# Reading a nanobody interface, mutation by mutation

The surface this nanobody covers is largely helical, with aromatic side chains and exposed backbone carbonyls among charged and polar residues. It belongs to a transcriptional regulator from Pedobacter, and the sequence shown may be only one domain of that protein.

Target: MTNHIGQNIRSLRKKQNWSQEKVAKGLEISIPAYSKIETGITDINIDRLHQIAAFFNVSVVDILIDEQAGSKSQEQGMITELKAKLAKREEEYIQLQAKIIDLYEKLKKI

Starting nanobody (VHH, 120 residues): QVQLQESGGGLVQPGGSLRLSCTASESLSSLFSVGWYRQISGKERELVARIIGKAGVTDYSDSVKGRFTITRDNTKNTVYLQMNSLKRGDTAVYYCNAIKLLPGGNEYIWGQGTQVTVSS

Structure prediction before any mutation:
Amino acid sequence: MTNHIGQNIRSLRKKQNWSQEKVAKGLEISIPAYSKIETGITDINIDRLHQIAAFFNVSVVDILIDEQAGSKSQEQGMITELKAKLAKREEEYIQLQAKIIDLYEKLKKI
Amino acid sequence: QVQLQESGGGLVQPGGSLRLSCTASESLSSLFSVGWYRQISGKERELVARIIGKAGVTDYSDSVKGRFTITRDNTKNTVYLQMNSLKRGDTAVYYCNAIKLLPGGNEYIWGQGTQVTVSS
């Protein structure tokens, strides 16, 4: 898990063609501290993860779900499918909540 | 809650310039980033430019690099977007955006938007 997150962060930085220095500067940490995050040596707390997501202009989910393997074509397809499934589950949850509210309103009329 | 006020939009000819302003209701130093997104009709909002952290690290979309410049004035709590060499494809609603880091999650703040129209 830790290696996947660090590698995903490194991939985001390289996609933008940014140096570790630029990212470290924006996160207000030292370059060695940032390098340890990318290599998975340093654990990332949830607040740091949100900060990193904000810096790269991505969701926390985008950092957590990308696979370590680096096979972008195959794994990007799986990530897209998982994101679609997550969105569908969230929509189903919202619809279920709405159904529960509707049933309460019907019971109040009886 | 942080509020953002945009100004400076309008109509301009291709090749012209505009300067957008975004004033925050509190110190810019309390914000992780401040910047601009735009929404071209029929498309999703996209990043234009932003300033990140105390060091002022900039992030520009490829479509605006070399033409747009983002700056900030901490004494006025204002971020500016200087837009030069405007093209018809830059026509959009431009939104100021800020991110404030909070324990347990980030706060994302949006302005109301200002229209920029590039037309001959």
């Amino acid at each position: 898990m830790t290696n996947h997150i660090g590698q995903n962060i490194r991939s985001l930085r390289k996609k933008q063609n940014w140096s570790q220095e630029k990212v470290a500067k924006g996160l207000e940490i030292s370059i060695p501290a940032y390098s340890k995050i990318e290599t998975g040596i340093t654990d990332i707390n949830i607040d740091r993860l949100h900060q990193i997501a904000a810096f790269f202009n991505v969701s926390v989910v985008d950092i957590l779900i990308d696979e370590q393997a680096g096979s972008k074509s195959q794994e990007q397809g799986m990530i897209t499918e998982l994101k679609a499934k997550l969105a569908k589950r969230e929509e189903e949850y919202i619809q279920l909540q709405a159904k529960i509210i509707d049933l309460y309103e019907k019971l109040k009329k009886i | 809650q942080v509020q953002l006020q945009e100004s400076g939009g309008g109509l301009v000819q291709p090749g012209g310039s505009l300067r957008l302003s975004c004033t925050a209701s509190e110190s810019l130093s309390s914000l992780f980033s401040v910047g601009w997104y735009r929404q071209i009709s029929g498309k999703e909002r996209e990043l234009v430019a932003r300033i990140i952290g105390k060091a002022g690290v900039t992030d520009y979309s490829d479509s605006v690099k070399g033409r747009f410049t983002i700056t900030r004035d901490n004494t006025k709590n204002t971020v500016y977007l200087q837009m030069n060499s405007l093209k018809r494809g830059d026509t959009a609603v431009y939104y100021c955006n800020a991110i404030k880091l909070l324990p347990g999650g980030n706060e994302y703040i949006w302005g109301q938007g200002t229209q920029v129209t590039v037309s001959s």

However believable they look, all structures and binding effects here are computed, not measured. Numbering runs sequentially along each chain and follows no antibody scheme.

Initially, the binder's CDR1 loop rests on target Gln51, Ala54 and Phe55. CDR2 spans target Trp18 to Glu28 and also meets Ala54 and Phe55, while CDR3 lies along target Asp47 to Ala54. Framework Tyr37 hydrogen-bonds to target Asn57.

Mutations always refer to the binder. Each candidate is built on the current lead, the best design so far, and its mutations are kept only if it ranks better.

## 1. Positions 50 and 52

What happens when p.Arg50Val and p.Ile52Thr shorten two CDR2 side chains?

Result: Predicted affinity is much lower, and no reliable pose emerges. Arg50 normally hydrogen-bonds to the backbone of target Ala54 and Phe55, while Ile52 rests against Phe55. Valine cannot donate those bonds and threonine offers less nonpolar surface, so either could be responsible.

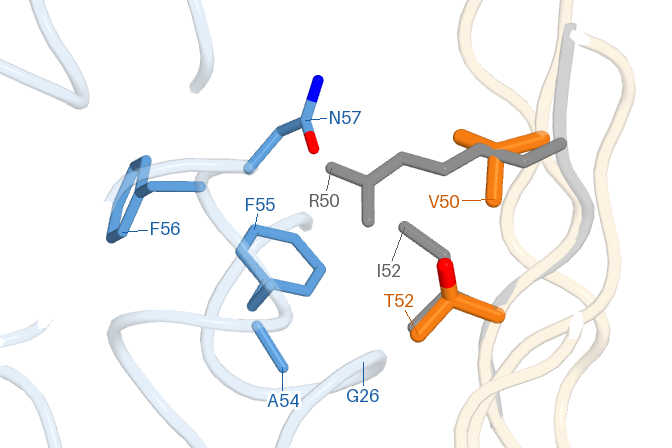
Mutations p.Arg50Val and p.Ile52Thr near target Ala54 and Phe55, with old side chains gray, new ones orange and target residues blue. The close-ups each come from a single predicted structure, whose polar contacts are dashed; the text follows the consensus of the predictions, so the two can differ.

## 2. Positions 32 and 54

How does the binder take p.Phe32Tyr in CDR1 with p.Lys54Arg in CDR2?

Result: The pair is predicted to improve binding and becomes the current lead. Tyr32 keeps the ring contacts with target Gln51, Ala54 and Phe55 and adds a hydrogen bond to the Gly26 backbone. Arg54 retains a backbone bond to target Glu28 and gains a salt bridge there. Either addition may outweigh binder Val57 losing touch with target Gly26.

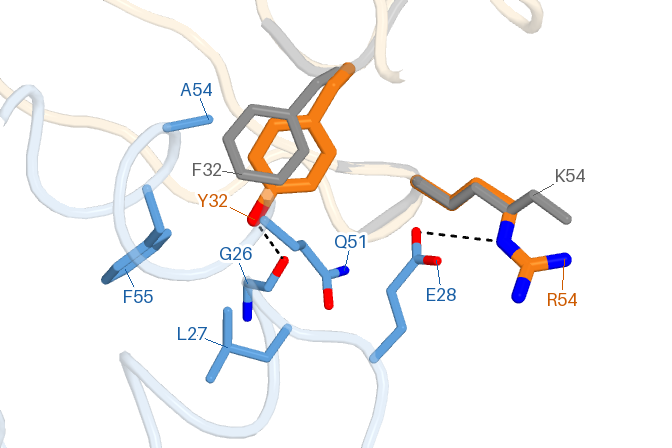
Mutations p.Phe32Tyr and p.Lys54Arg with target Gly26, Glu28 and Phe55.

## 3. Positions 104 and 106

What do p.Gly104Ala and p.Asn106Asp do in CDR3?

Result: This candidate ranks far worse and cannot be placed with confidence. In the current lead, the Gly104 backbone bonds to target Asp47, and Asn106 bonds to the backbone of target His50. Alanine may restrict the loop, while aspartate lacks asparagine's hydrogen-bond donor and brings negative charge toward an acidic neighborhood.

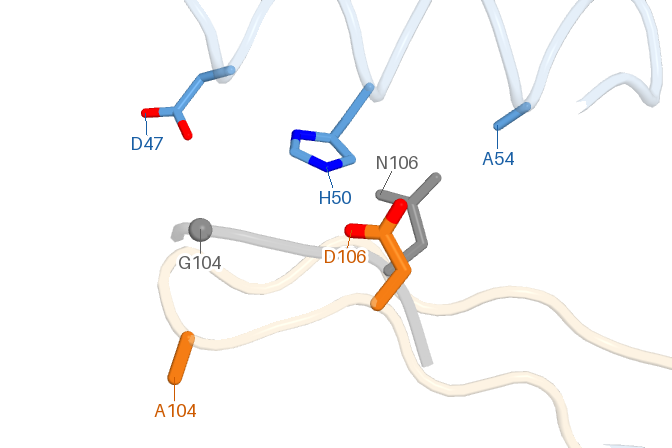
Mutations p.Gly104Ala and p.Asn106Asp near target Asp47 and His50.

## 4. Positions 33 and 57

Does one more carbon apiece matter, with p.Ser33Thr in CDR1 and p.Val57Ile in CDR2?

Result: Predicted affinity is higher, and both mutations enter the current lead. The pose shifts, and Thr33 grazes target Ala54 where serine had no steady partner. Ile57 stays against target Lys22 and Lys25 but gives up Phe55, and binder Thr58 loses its backbone bond to Lys22. These contacts do not readily explain the gain.

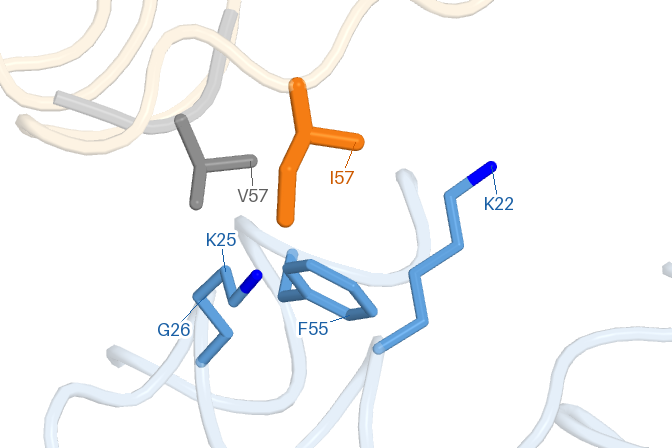
Mutation p.Val57Ile beside target Lys22, Lys25 and Phe55.

## 5. Positions 32 and 103

What follows from p.Tyr32Asn in CDR1 and p.Pro103Arg in CDR3?

Result: The candidate is predicted to bind much worse, with no dependable pose. Asparagine can hydrogen-bond but lacks the ring that covers target Gln51, Ala54 and Phe55. Pro103 only brushes target Asp47, though its rigidity may help shape the loop.

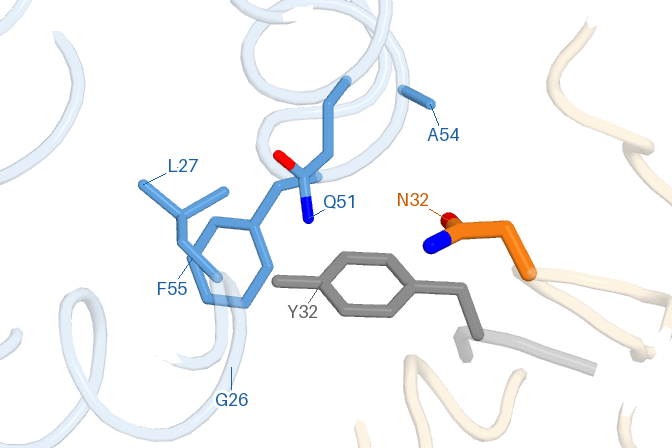
Mutation p.Tyr32Asn near target Gly26, Gln51 and Phe55.

## 6. Positions 50 and 55

How does CDR2 respond to p.Arg50Lys and p.Ala55Gly?

Result: The pair is predicted to impair binding severely, and the pose becomes uncertain. Lysine keeps the charge but lacks the broad guanidinium group with which Arg50 bonds to target Ala54 and Phe55. Ala55 hardly meets target Lys25, yet glycine there could loosen the loop.

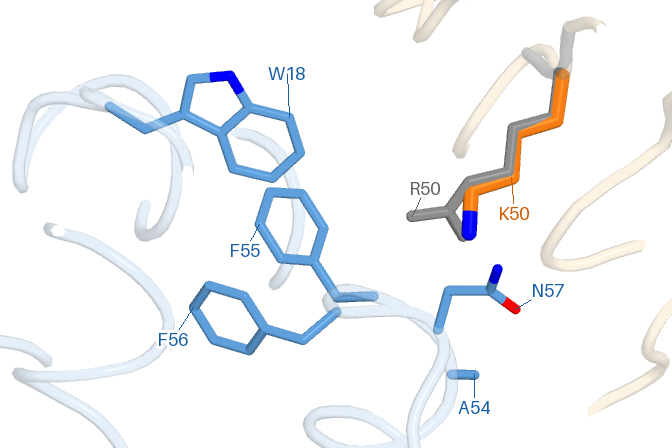
Mutation p.Arg50Lys near target Ala54, Phe55 and Asn57.

## 7. Positions 99 and 101

What if p.Ile99Ser and p.Leu101Ser put two small polar residues in CDR3?

Result: Together they are predicted to destabilize the complex greatly, leaving no convincing pose. Ile99 sits against target Ala54 and Leu101 against target Gln51. Serines are probably too short and polar to cover this helix face.

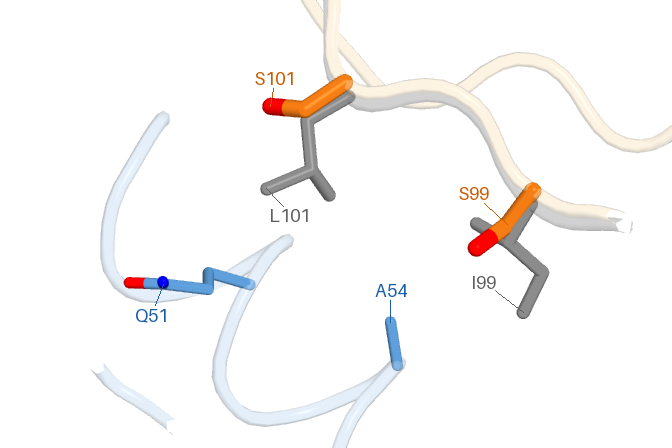
Mutations p.Ile99Ser and p.Leu101Ser near target Gln51 and Ala54.

## 8. Positions 50 and 107

How do two new rings fare, p.Arg50His in CDR2 and p.Glu107Phe in CDR3?

Result: The candidate ranks much worse. The binder's histidine still touches target Asn57 but makes neither of arginine's bonds to the Ala54 and Phe55 backbone. Position 107 has no steady contact before or after, so the missing bonds are the likelier cause.

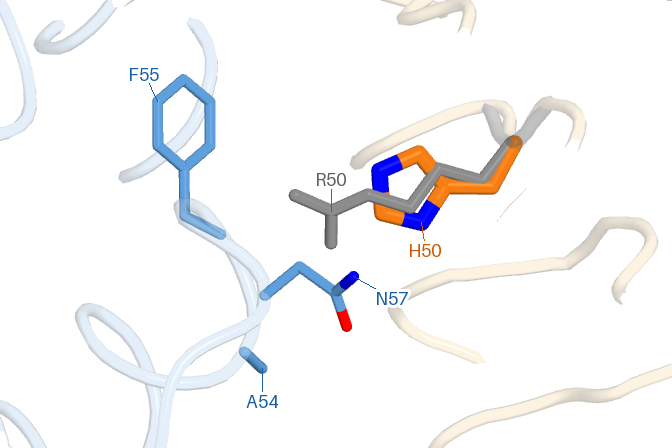
Mutation p.Arg50His with target Ala54, Phe55 and Asn57.

## 9. Positions 32 and 50

What comes of p.Tyr32Val in CDR1 alongside p.Arg50Ala in CDR2?

Result: Predicted affinity is far lower, and the binder finds no trustworthy placement. Both original side chains meet target Ala54 and Phe55, and both bond to target backbone. The small nonpolar replacements presumably give up reach as well as those bonds.

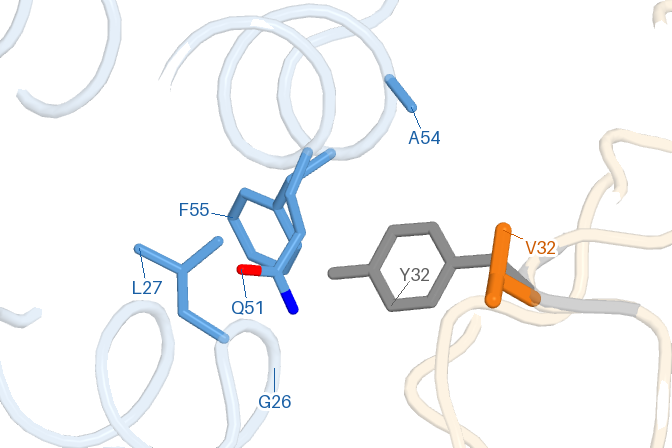
Mutation p.Tyr32Val near target Gly26, Ala54 and Phe55.

## 10. Positions 59 and 108

What is the effect of p.Asp59Val in CDR2 with p.Tyr108Leu in CDR3?

Result: This candidate is predicted to bind far worse. Val59 lies against target Trp18 as aspartate did, and Leu108 reaches target Ile94 where tyrosine had no regular contact. The contacts leave the decline unexplained.

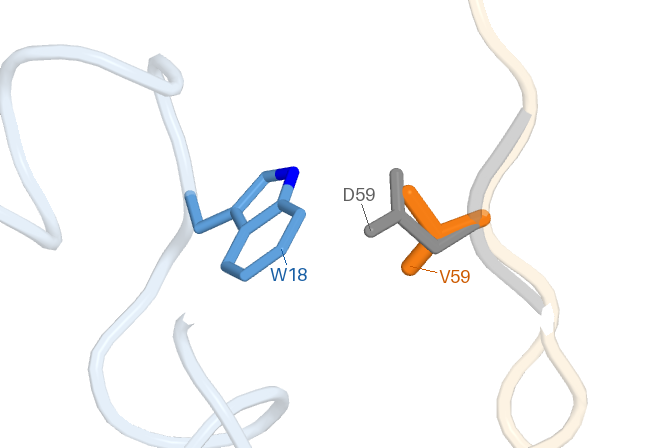
Mutation p.Asp59Val beside target Trp18.

## 11. Position 54

What does p.Arg54Leu do alone in CDR2?

Result: It is predicted to impair binding strongly. The salt bridge to target Glu28 disappears, and leucine finds no lasting partner. As the pose shifts, binder Tyr32 leaves target Phe55 and binder Arg50 loses its bond to target Ala54, despite new packing elsewhere. A basic residue here may help hold the binder in position.

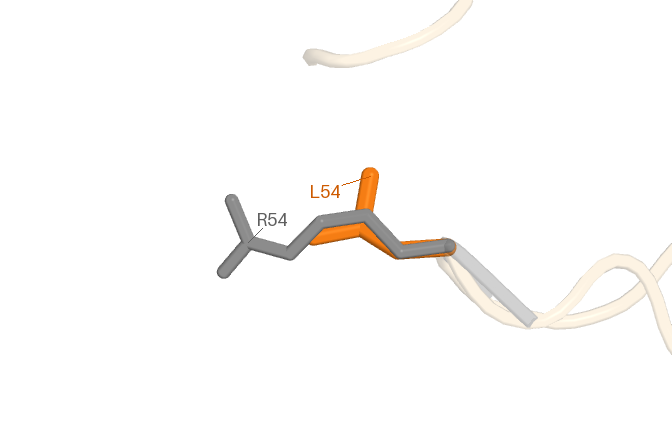
Mutation p.Arg54Leu, with no target residue near enough to draw.

## 12. Position 32

How does an acid fit into CDR1 through p.Tyr32Glu?

Result: The mutation is predicted to destabilize the complex substantially. Glu32 merely skims target Gln51 and Ala54, abandoning Gly26 and Phe55. In the altered pose, binder Asp59 gains a salt bridge to target Lys22, but binder Arg54 loses its bridge to Glu28 and Arg50 its bond to target Ala54. The tyrosine appears to support contacts beyond its own.

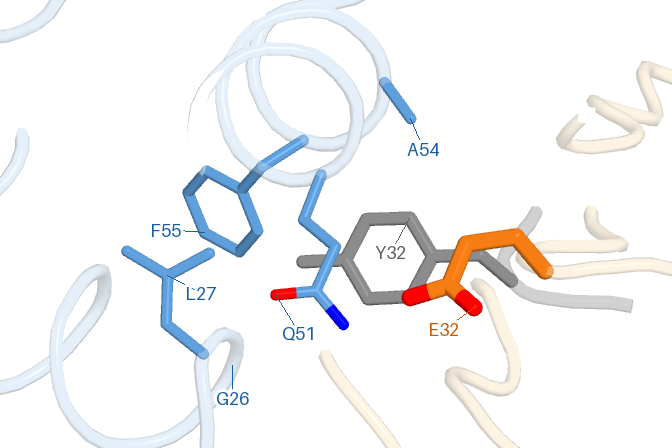
Mutation p.Tyr32Glu with target Gln51, Ala54 and Phe55.

## 13. Positions 32 and 54

With Thr33 and Ile57 in place, what do the reversions p.Tyr32Phe and p.Arg54Lys bring?

Result: The candidate ranks worse. Phe32 preserves the ring packing but cannot bond to target Gly26, and Lys54 scarcely reaches target Glu28. The pose moves and binder Ile57 picks up target Phe55, apparently too little to compensate.

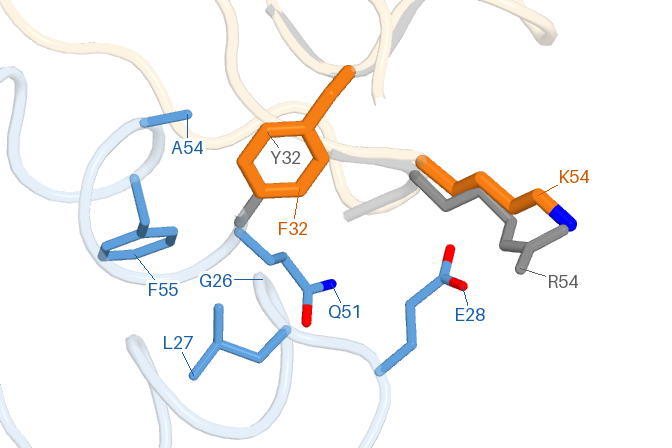
Mutations p.Tyr32Phe and p.Arg54Lys with target Gly26, Glu28 and Phe55.

## 14. Position 101

What happens when p.Leu101Gln places an amide in CDR3?

Result: Predicted affinity is much lower. Leucine's packing against target Gln51 gives way to faint contact with Gln51 and Ala54. Since the two side chains are similar in size, this position probably needs nonpolar surface, even opposite a polar residue.

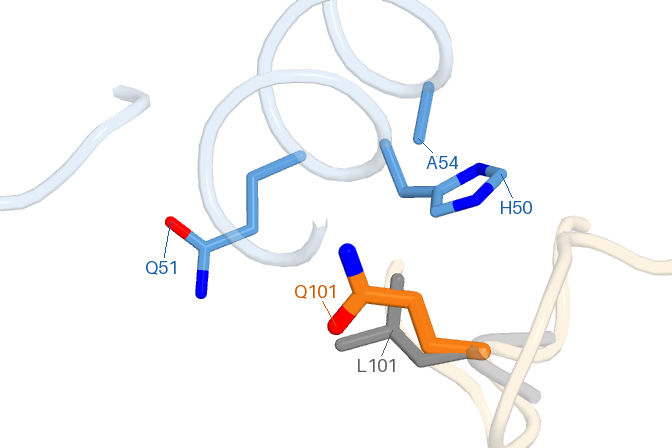
Mutation p.Leu101Gln near target His50, Gln51 and Ala54.

## 15. Positions 54 and 105

How does p.Arg54Lys in CDR2 behave with p.Gly105Ser in CDR3?

Result: Predicted binding is essentially unchanged, so the current lead stands. Lys54 trades the salt bridge for packing and a backbone bond with target Glu28. Glycine lightly touches target Asp47 and His50, and serine only His50. Lysine's adequacy here suggests, without proving, that the Tyr32 hydroxyl matters more in candidates 2 and 13.

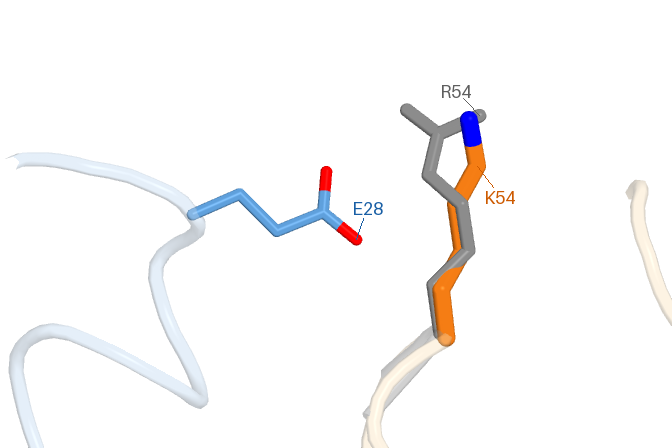
Mutation p.Arg54Lys beside target Glu28.

## 16. Position 32

What does a different ring do in CDR1, with p.Tyr32His?

Result: The binder is predicted to bind much worse, and no firm pose is found. Histidine is smaller and more polar than tyrosine or phenylalanine, so it probably covers target Ala54 and Phe55 poorly. It may also fall short of Gly26.

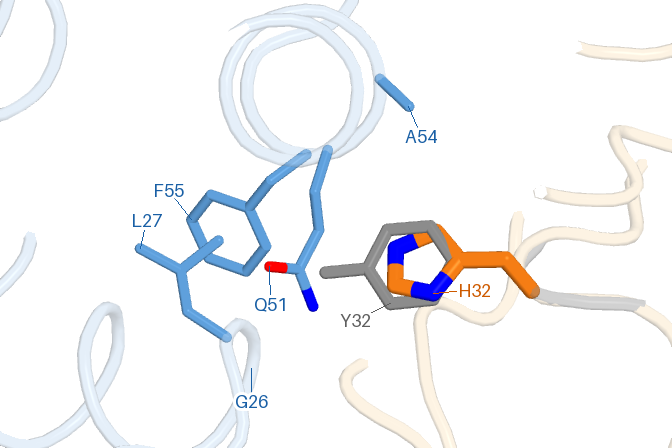
Mutation p.Tyr32His near target Gly26, Ala54 and Phe55.

## 17. Positions 50 and 108

What results from p.Arg50Met in CDR2 and p.Tyr108Arg in CDR3?

Result: The pair ranks far worse, with an unresolved pose. Methionine offers length but no donors for the backbone of target Ala54 and Phe55. Tyr108 has no steady target contact, but both candidates that replace it fare badly, so it may have a structural role.

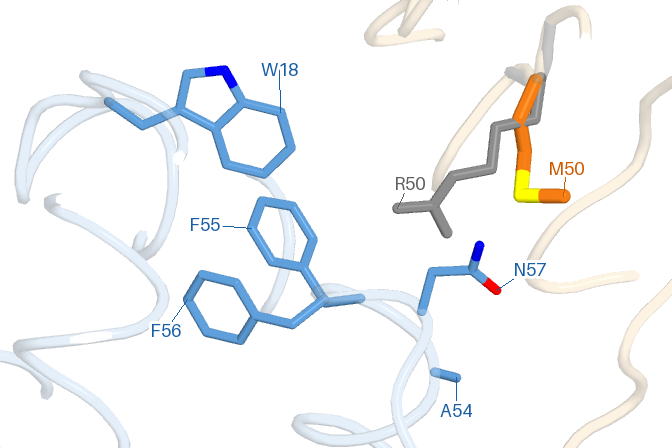
Mutation p.Arg50Met near target Ala54, Phe55 and Asn57.

## 18. Position 59

How does CDR2 accommodate the aromatic ring of p.Asp59Phe?

Result: The mutation is predicted to impair binding sharply. Phe59 keeps target Trp18 and adds Gln16, while the pose shifts and binder Arg54 gains packing on target Glu28. The added contacts do not account for the loss. Together with the valine candidate, it hints that this position prefers a polar residue.

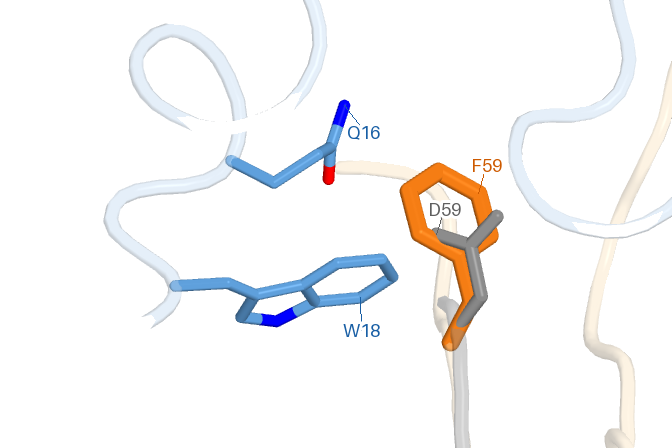
Mutation p.Asp59Phe with target Gln16 and Trp18.

## 19. Position 106

What does a long, basic side chain do in CDR3, through p.Asn106Arg?

Result: It is predicted to stabilize the complex and becomes the current lead. Asparagine meets only target His50, whereas arginine bonds to His50 and the Val58 backbone, forms a salt bridge with Glu90 and lies against Ile94. Nearby, binder Leu102 gains contact with target Ile101, Glu107 with target Ala98, and the Gly104 backbone bonds to target His50. Arginine's reach and charge seem to draw a further helical stretch into the interface.

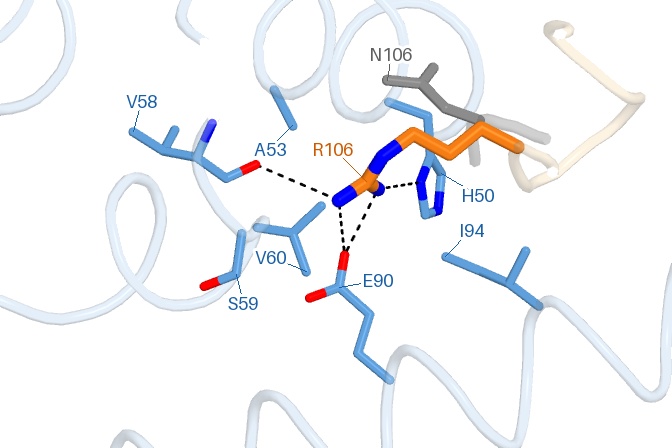
Mutation p.Asn106Arg with target His50, Val58, Glu90 and Ile94.

## What this target wants from a binder

Candidate 19 is the best design overall, carrying p.Phe32Tyr, p.Ser33Thr, p.Lys54Arg, p.Val57Ile and p.Asn106Arg. It ranks far better than the start, and its predicted interface is confident.

Final sequence: QVQLQESGGGLVQPGGSLRLSCTASESLSSLYTVGWYRQISGKERELVARIIGRAGITDYSDSVKGRFTITRDNTKNTVYLQMNSLKRGDTAVYYCNAIKLLPGGREYIWGQGTQVTVSS

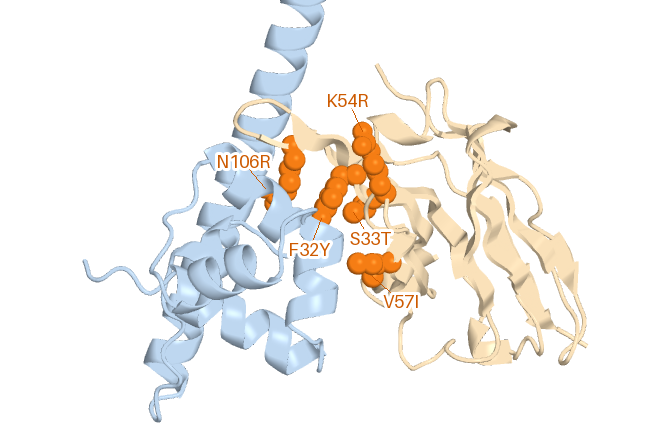
The whole final complex, with the target pale blue, the binder pale orange and side chains that differ from the start as orange spheres.

The predictions favor an interface centered on target Gln51, Ala54 and Phe55. Binder position 32 wants a six-membered aromatic ring, preferably tyrosine, which also bonds to target Gly26. Position 50 appears to need arginine's backbone bonds, although every replacement comes with a second mutation. Nonpolar Leu101 is favored, and Ile52 and Ile99 are probably worth keeping.

Around that center, the predictions favor arginine or lysine at position 54, facing target Glu28, though the final model shows only a backbone bond there. Arginine at 106 extends the interface to target Glu90 and Ile94, and Thr33 and Ile57 are favored as a pair.

The predictions argue against small or acidic residues at 32, polar ones at 101, and hydrophobic ones at 54 or 59. Above all, they favor preserving the side chains that bond to this target's exposed backbone.